Changing a minibinder against an Actinomadura protein

The target is a pyridoxamine 5'-phosphate oxidase N-terminal domain-containing protein from Actinomadura: MSLPENLDESARTVIDGNRYMTLGTSEADHRPRVSPVYFTHAGYRTFYWVSSPDARHSGNIAARPEVAIVIYDSTVEIGQGRAVYIDAVASVVPDEDLPRRCAEAFPQADPGAVAFRPDELSGDAALRLYHADATGYEVHLPGRDPRNASGIDTRRRVNPVPPS

The starting design is an 84-residue minibinder: GMTAEEEALEEEYRALLKRLQKLYKKLSAAKKALRRGDSPATRRRIARLRREMAEVYGQMQEVSGMLKVPLWMVPDMFFDDDLR

Predicted structure:
Amino acid sequence: MSLPENLDESARTVIDGNRYMTLGTSEADHRPRVSPVYFTHAGYRTFYWVSSPDARHSGNIAARPEVAIVIYDSTVEIGQGRAVYIDAVASVVPDEDLPRRCAEAFPQADPGAVAFRPDELSGDAALRLYHADATGYEVHLPGRDPRNASGIDTRRRVNPVPPS
Amino acid sequence: GMTAEEEALEEEYRALLKRLQKLYKKLSAAKKALRRGDSPATRRRIARLRREMAEVYGQMQEVSGMLKVPLWMVPDMFFDDDLR
């Protein structure tokens, strides 16, 4: 299997290769909180997850919507780590947007992906759909990576959103 | 597409999800009551609700395995007790 052609593709590979992301939110006293969430995405631009609005990270987002996201595979060999860092703004999906947003978050796949329905994420339901809209992306590129001309660990700005 | 067996399993999964969400709301309410006034009865109710939720979640995992589909669950429903 060949390496990705460029760093944008590398970011897409990392995002698509992981089921969970680490969501960073801010407590009222500015202490950081991290929460693993199972996620999906639409076009690498919008990231979706399902949580209770009573969870601490949900309350943090309601008060301070700027979030940080990291996605990485912790099981790779030492020295082979890759991570995608995402800055984003997050909020709960309003009920009126749920039909559209659920279709984005849980695209129909035959056979048999069990998608959340809007009525499972609204009204008397305990859970809600959340979205984070990315405002910027970076990848960590190890110094030993052949694509890293500097020879030292670097961060590179990337854009995993494919051209239309 | 779906067979009758797959349709029945999907309906079972959705019924379990609805039941899990109801239990979670009761747990949230019980935890709020505990913060207002600790009692042995409230602590016992919380423990019972957690056991029931664990049983329902186990059934959802079983059905999800038979459907060979991902389980759409937020892990912090069970592992993050810090409700507002």
């Amino acid at each position: 299997m060949s390496l990705p052609e460029n760093l944008d593709e590398s970011a897409r590979t990392v995002i698509d290769g992981n089921r969970y992301m680490t969501l960073g939110t801010s407590e009222a006293d500015h202490r950081p909180r991290v929460s693993p969430v199972y996620f999906t995405h639409a076009g690498y631009r919008t990231f979706y997850w399902v949580s209770s609005p009573d969870a601490r990270h949900s309350g943090n987002i309601a008060a301070r919507p700027e979030v940080a996201i990291v996605i990485y595979d912790s099981t790779v060999e030492i020295g082979q780590g890759r991570a995608v860092y995402i800055d984003a703004v997050a909020s709960v999906v309003p009920d009126e947007d749920l039909p559209r947003r659920c279709a984005e978050a849980f695209p129909q796949a035959d056979p048999g992906a069990v998608a959340f329905r809007p009525d499972e994420l609204s009204g008397d339901a305990a859970l809600r759909l959340y979205h984070a809209d990315a405002t910027g992306y970076e990848v960590h590129l190890p110094g030993r990576d052949p694509r890293n001309a500097s020879g030292i660990d670097t961060r590179r700005r990337v854009n995993p959103v494919p051209p239309s | 597409g779906m067979t009758a067996e797959e349709e029945a399993l999907e309906e079972e999964y959705r019924a379990l999800l609805k039941r899990l969400q109801k239990l979670y709301k009761k747990l949230s309410a019980a935890k709020k009551a505990l913060r207002r006034g600790d009692s042995p009865a409230t602590r016992r109710r919380i423990a019972r609700l957690r056991r029931e939720m664990a049983e329902v979640y186990g059934q959802m995992q079983e059905v999800s395995g038979m459907l060979k589909v991902p389980l759409w669950m937020v892990p912090d429903m069970f592992f993050d007790d810090d409700l507002r």

The binder's first helix lies along the target from Val114 to Leu127 and reaches Ser52 and Asp54. A later loop and short helix meet target strands bearing Tyr20, Arg33 and Tyr38. Every structure and binding outcome here comes from a prediction model, and none is measured. Each step makes substitutions in the working design, the best binder so far, and they carry forward only if they improve it.

1. Is the target predicted to be bound less tightly after Tyr24 to Glu and Leu83 to Ile? Yes, far less tightly. Binder Tyr24 rests on target Ser52 and binder Leu83 on target Asp54, and the variant has no reliable placement. A new carboxylate near Asp54 may be repelled, but the two substitutions cannot be separated.

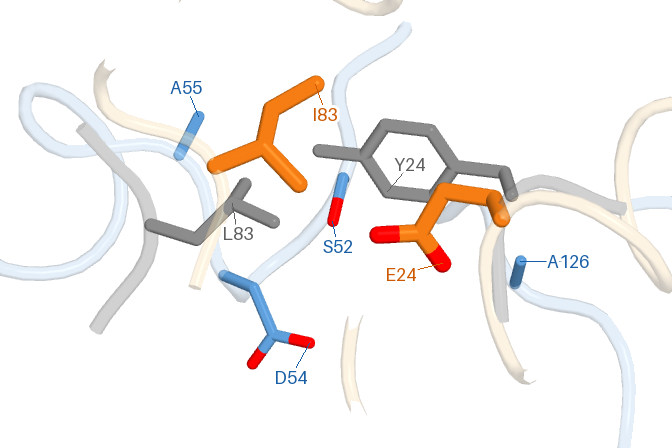
Tyr24 to Glu and Leu83 to Ile, with old side chains gray, new ones orange, and target Ser52, Asp54, Ala55 and Ala126 blue. Dashes in these pictures mark polar contacts in a single prediction; the text counts only contacts that most of the models share.

2. Is the effect of Pro75 to Val and Asp80 to Lys on predicted affinity positive, negative, or null? Negative. Beforehand, the proline touches target Tyr20 and the aspartate forms a salt bridge with target Arg33. The variant's position is uncertain, but placing a positive charge opposite an arginine is a plausible cost.

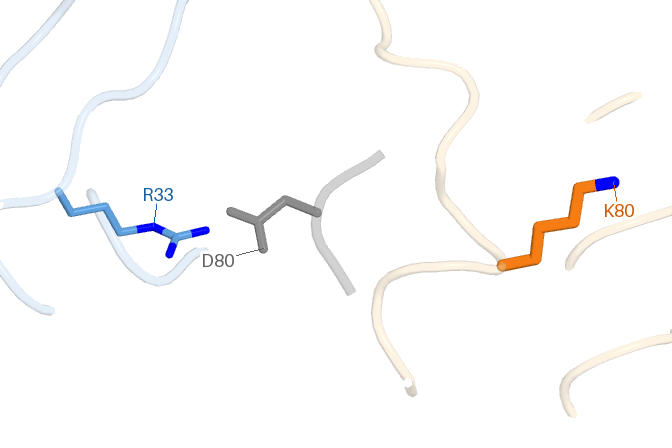
Asp80 to Lys beside target Arg33, with the variant laid onto the earlier pose.

3. Is the Arg14 to Tyr variant a predicted improvement over the working design? No, it is a large setback. The arginine pairs with target Glu120, hydrogen-bonds to the Ala115 backbone and lies against Arg117 despite their like charges. With tyrosine, no convincing complex emerges, probably because a neutral ring cannot replace that salt bridge.

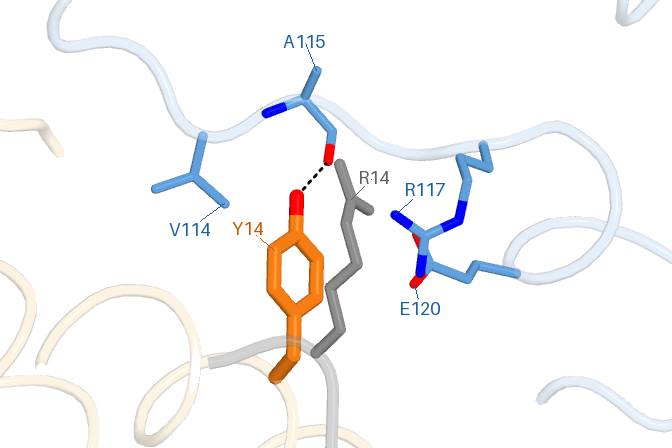
Arg14 to Tyr among target Val114, Ala115, Arg117 and Glu120.

4. Do Lys25 to Ile and Leu67 to Tyr impair modelled binding? Yes, it is impaired. The lysine hydrogen-bonds to the backbone of target Asp124, while the leucine only grazes target Val114. An isoleucine side chain cannot donate that bond, though without a dependable structure the bulkier tyrosine remains a suspect too.

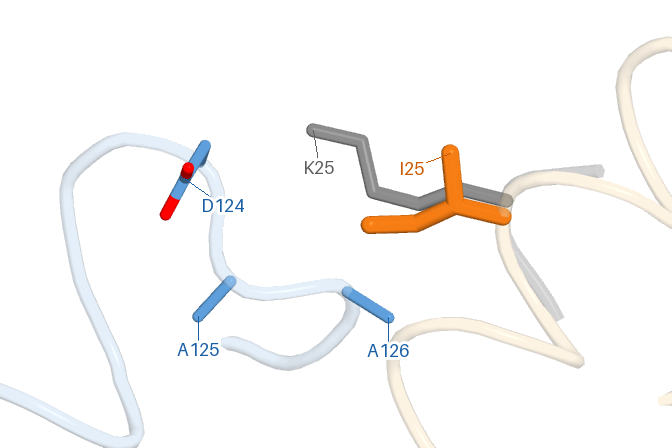
Lys25 to Ile beside target Asp124, Ala125 and Ala126.

5. Should we expect a looser hold on the target after Leu17 to Ile and Gln21 to Ile? Yes, much looser. Binder Leu17 sits against target Phe116 and Glu120, and binder Gln21 hydrogen-bonds to the target backbone at Glu120, Ala126 and Leu127. The variant cannot be placed reliably. Losing those bonds may explain this, as may putting beta-branched residues in a helix.

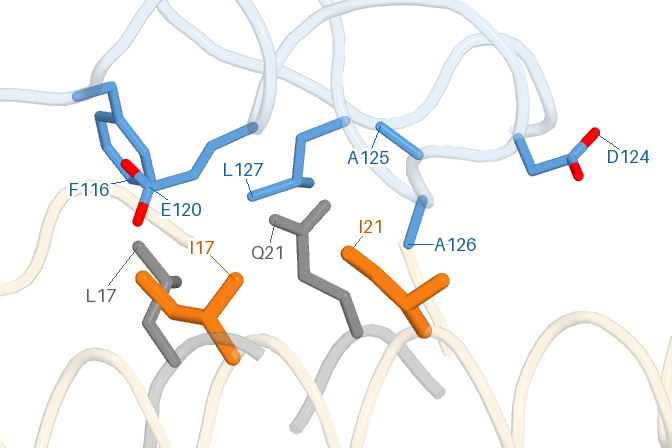
Leu17 to Ile and Gln21 to Ile near target Phe116, Glu120, Ala126 and Leu127.

6. Is the computed effect of Glu10 to Asn and Tyr13 to Trp on affinity positive, negative, or null? About null. The binder shifts, and its residue 10 trades a faint touch on target Arg117 for faint ones on Ala113 and Val114. The larger ring at 13 keeps target Val114 and adds Phe116. Binder Pro70 gains target Tyr38 while binder Val69 leaves target Gly112, so the exchanges seem to cancel.

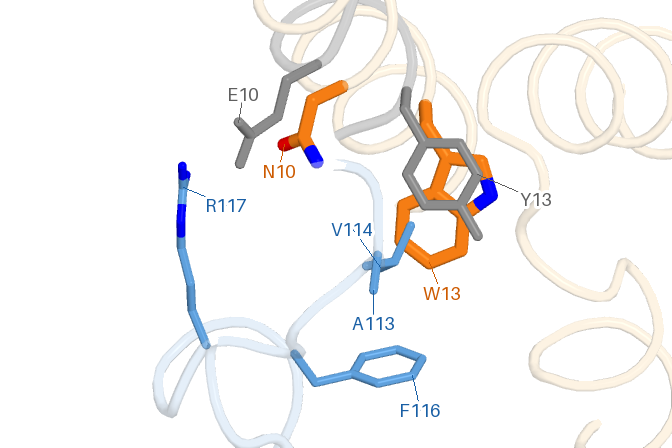
Glu10 to Asn and Tyr13 to Trp with target Ala113, Val114, Phe116 and Arg117.

7. Do Arg14 to Gln and Gln21 to Met improve on the working design? No, predicted binding falls far behind, and no trustworthy arrangement is found. Glutamine at 14 lacks the charge to pair with target Glu120, and methionine at 21 lacks the amide that bonds to the target backbone. Either loss could be responsible.

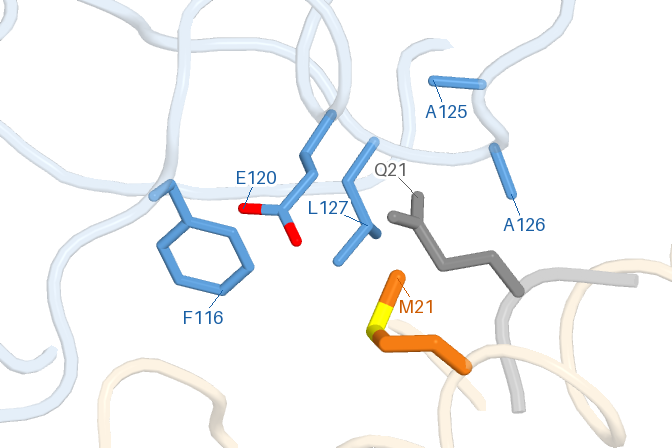
Gln21 to Met near target Phe116, Glu120, Ala126 and Leu127.

8. Do Val74 to Tyr and Pro75 to Asp impair predicted binding? Yes, they do. The valine touches target Val50 and the proline target Tyr20, but where their replacements sit is unresolved. A bulky ring and a charge may fit poorly where compact, nonpolar side chains meet the target's strands.

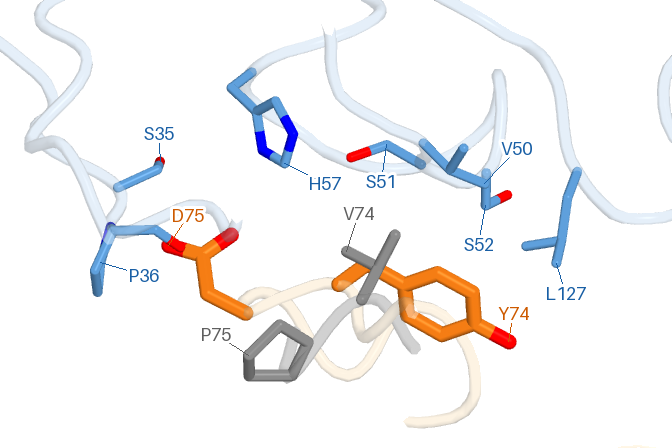
Val74 to Tyr and Pro75 to Asp near target Pro36, Val50, Ser52 and His57.

9. Is the target expected to be bound less tightly after Pro75 to Met? No, about equally tightly. Methionine gives up the contact with target Tyr20 and finds no lasting partner, and binder Trp72 leaves target Thr40. Proline thus seems dispensable, which casts suspicion on the accompanying substitutions in steps 2 and 8, although valine or aspartate here could carry its own cost.

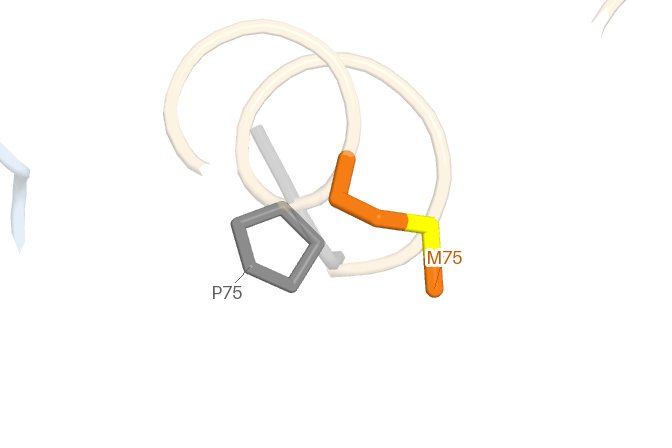
Pro75 to Met, with the old binder laid onto the new pose and no target residue near enough to draw.

10. Does Tyr24 to Leu raise predicted affinity, lower it, or leave it alone? It raises it. Where tyrosine leans on target Ser52, leucine settles against Ala126 and Leu127, nonpolar partners that plausibly suit an aliphatic side chain. The binder shifts, and its Trp72 loses a hydrogen bond to the backbone of target Val114. Leu24 joins the working design.

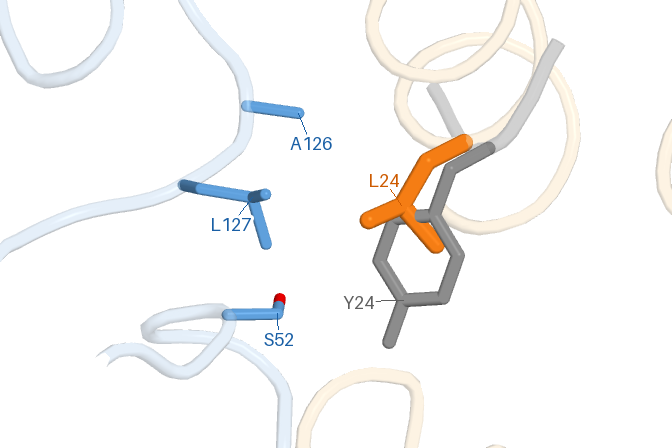
Tyr24 to Leu with target Ser52, Ala126 and Leu127.

11. Is the variant with Val74 to His and Met77 to Ala an improvement in modelled binding? Yes, an improvement. In the Leu24 design, binder Val74 has no steady partner and binder Met77 lies on target Tyr20. Now the histidine meets target Tyr20 and Pro36, while the alanine touches Ser51 and bonds backbone to backbone with Ser52. The binder moves again, its Asp76 reaching target Pro36 and its Asp80 making a backbone bond with target Arg56. A small residue at 77 may let the chains approach, but the credit belongs to the pair, and both are kept.

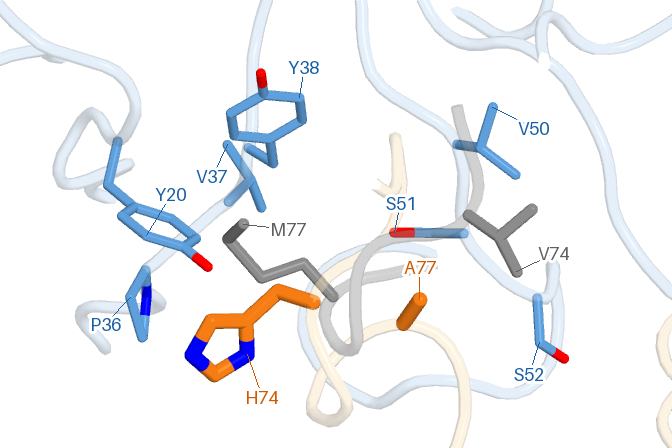
Val74 to His and Met77 to Ala near target Tyr20, Pro36, Ser51 and Ser52, with the old binder laid onto the new pose.

12. Is binding predicted to weaken after Gly1 to Ala and Gln21 to Trp? Yes, greatly. Binder position 1 has no regular contact either way. Tryptophan lies on target Asp124, Ala125 and Ala126 but makes none of glutamine's hydrogen bonds to the backbone, which is the likeliest cause. Binder Asp80 also stops pressing against target Arg56.

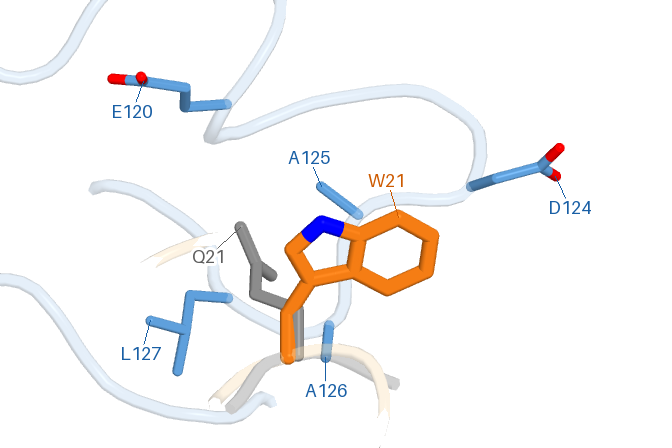
Gln21 to Trp with target Glu120 and Asp124 through Leu127.

13. Is the effect of Ser28 to Phe and Asp76 to Glu on computed affinity positive, negative, or null? Negative. Phenylalanine covers target Ser52 and Asp54 but forfeits serine's hydrogen bond to Asp54, and the glutamate only brushes target Pro36. Although binder Phe78 gains target Leu127, the backbone bonds to target Ser52 and Arg56 disappear. The added bulk may hold the chains apart.

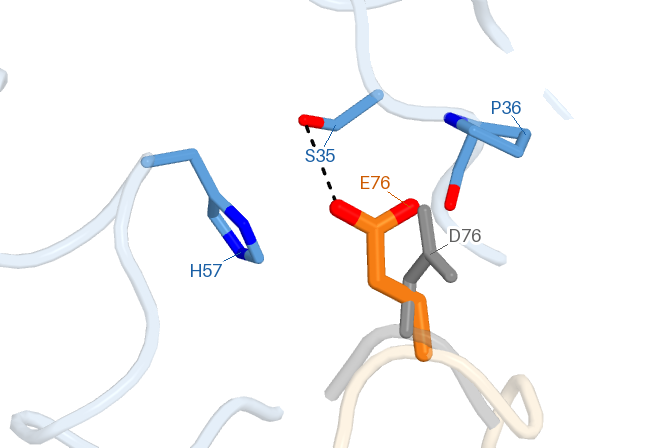
Asp76 to Glu near target Ser35, Pro36 and His57.

14. Do Arg14 to Tyr and Asp80 to Gly give a better predicted binder than the working design? No, a far poorer one, with no settled position on the target. The salt bridges to target Glu120 and Arg33 become impossible, and the aspartate's contacts with target Arg56 and His57 are put at risk. Since this tyrosine is already very costly alone in step 3, glycine's share is unknown.

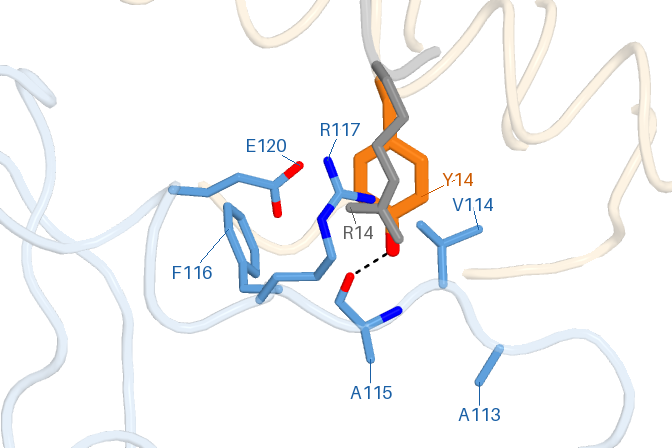
Arg14 to Tyr with target Ala113 through Arg117 and Glu120.

15. Does His74 to Tyr impair predicted binding? Yes, it is impaired. Both rings rest on target Tyr20 and Pro36, but binder Asp76 loses its own contact with Pro36. The larger ring may nudge that neighbour away, though so small a change in contacts explains the result only partly.

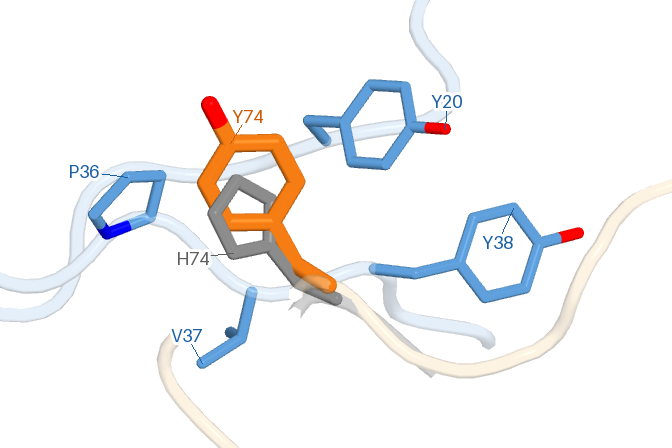
His74 to Tyr beside target Tyr20, Pro36, Val37 and Tyr38.

16. Is the target predicted to be held less tightly after Ser28 to Asn and Trp72 to Ala? No, far more tightly. Asparagine keeps the hydrogen bond to target Asp54 and also nestles against it. Alanine retains target Tyr38 and Phe116 while giving up Thr40 and Phe106. Binder Glu10 gains target Ala113, and binder Arg14 bonds to the backbone of target Val114 as binder Tyr13 leaves that residue. Removing the large ring may let the helix seat better, but neither substitution is tested alone. Both enter the working design.

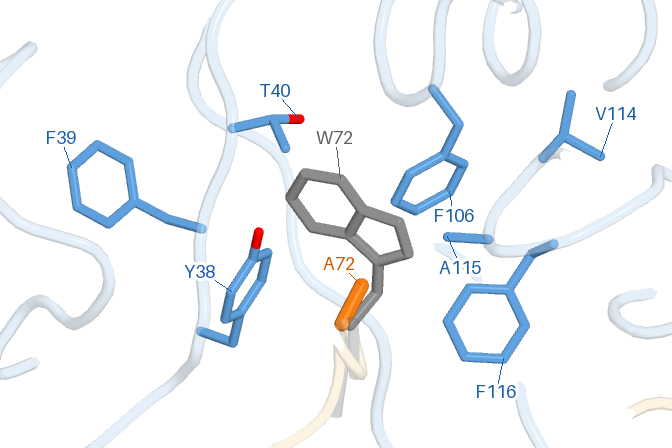
Trp72 to Ala among target Tyr38, Thr40, Phe106 and Phe116.

17. Do Met2 to Ile and Gln21 to Trp impair modelled binding? Yes, severely. The methionine only skims target Pro111, whereas the glutamine holds the target backbone through hydrogen bonds. The variant yields no reliable complex to inspect, but as in steps 5, 7 and 12, losing that amide is a likely cause.

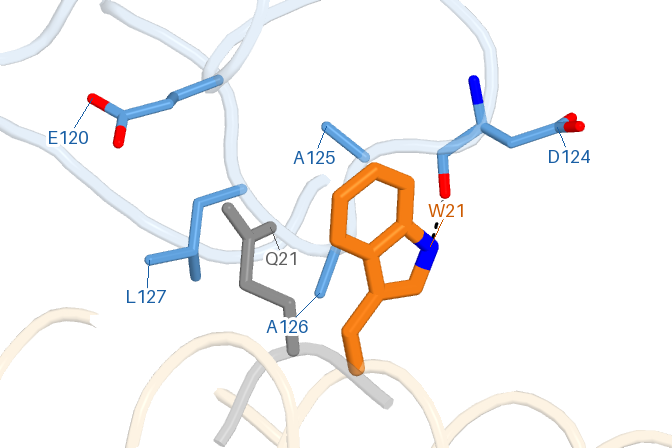
Gln21 to Trp beside target Glu120, Asp124, Ala125, Ala126 and Leu127.

The best design comes from step 16 and is predicted to bind far better than the start. It carries Tyr24 to Leu, Ser28 to Asn, Trp72 to Ala, Val74 to His and Met77 to Ala: GMTAEEEALEEEYRALLKRLQKLLKKLNAAKKALRRGDSPATRRRIARLRREMAEVYGQMQEVSGMLKVPLAMHPDAFFDDDLR

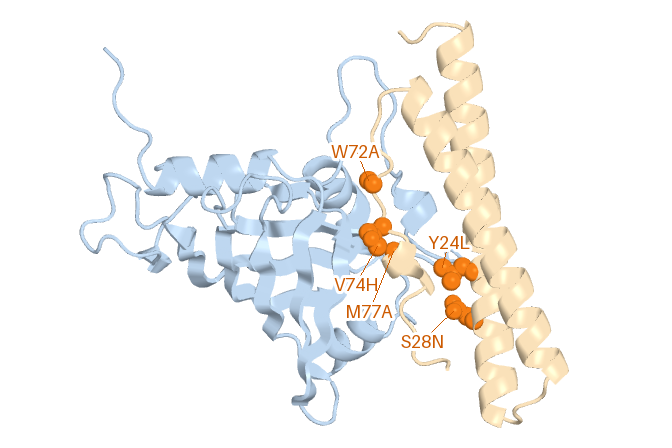
The final complex, with the target pale blue, the binder pale orange and side chains that differ from the start as orange spheres.

What, then, does this target want? Along the binder's first helix, the predictions favor arginine at 14 to pair with target Glu120, glutamine at 21 to bond to the target backbone, and leucine at 24 against target Ala126 and Leu127. A compact hydrogen-bonding residue at 28 suits target Asp54. Binder Leu17 and Lys25 appear worth keeping, though they, like positions 21 and 28, are only ever changed in pairs.

In the binder's later segment, the predictions favor small side chains at 72 and 77, histidine over tyrosine at 74, and aspartate at 80 facing target Arg33, with only the histidine preference tested alone. They disfavor removing or reversing the salt-bridging charges, adding bulk where the backbones meet, and trading hydrogen-bonding side chains at 14, 21, 25 or 28 for hydrophobic or aromatic ones.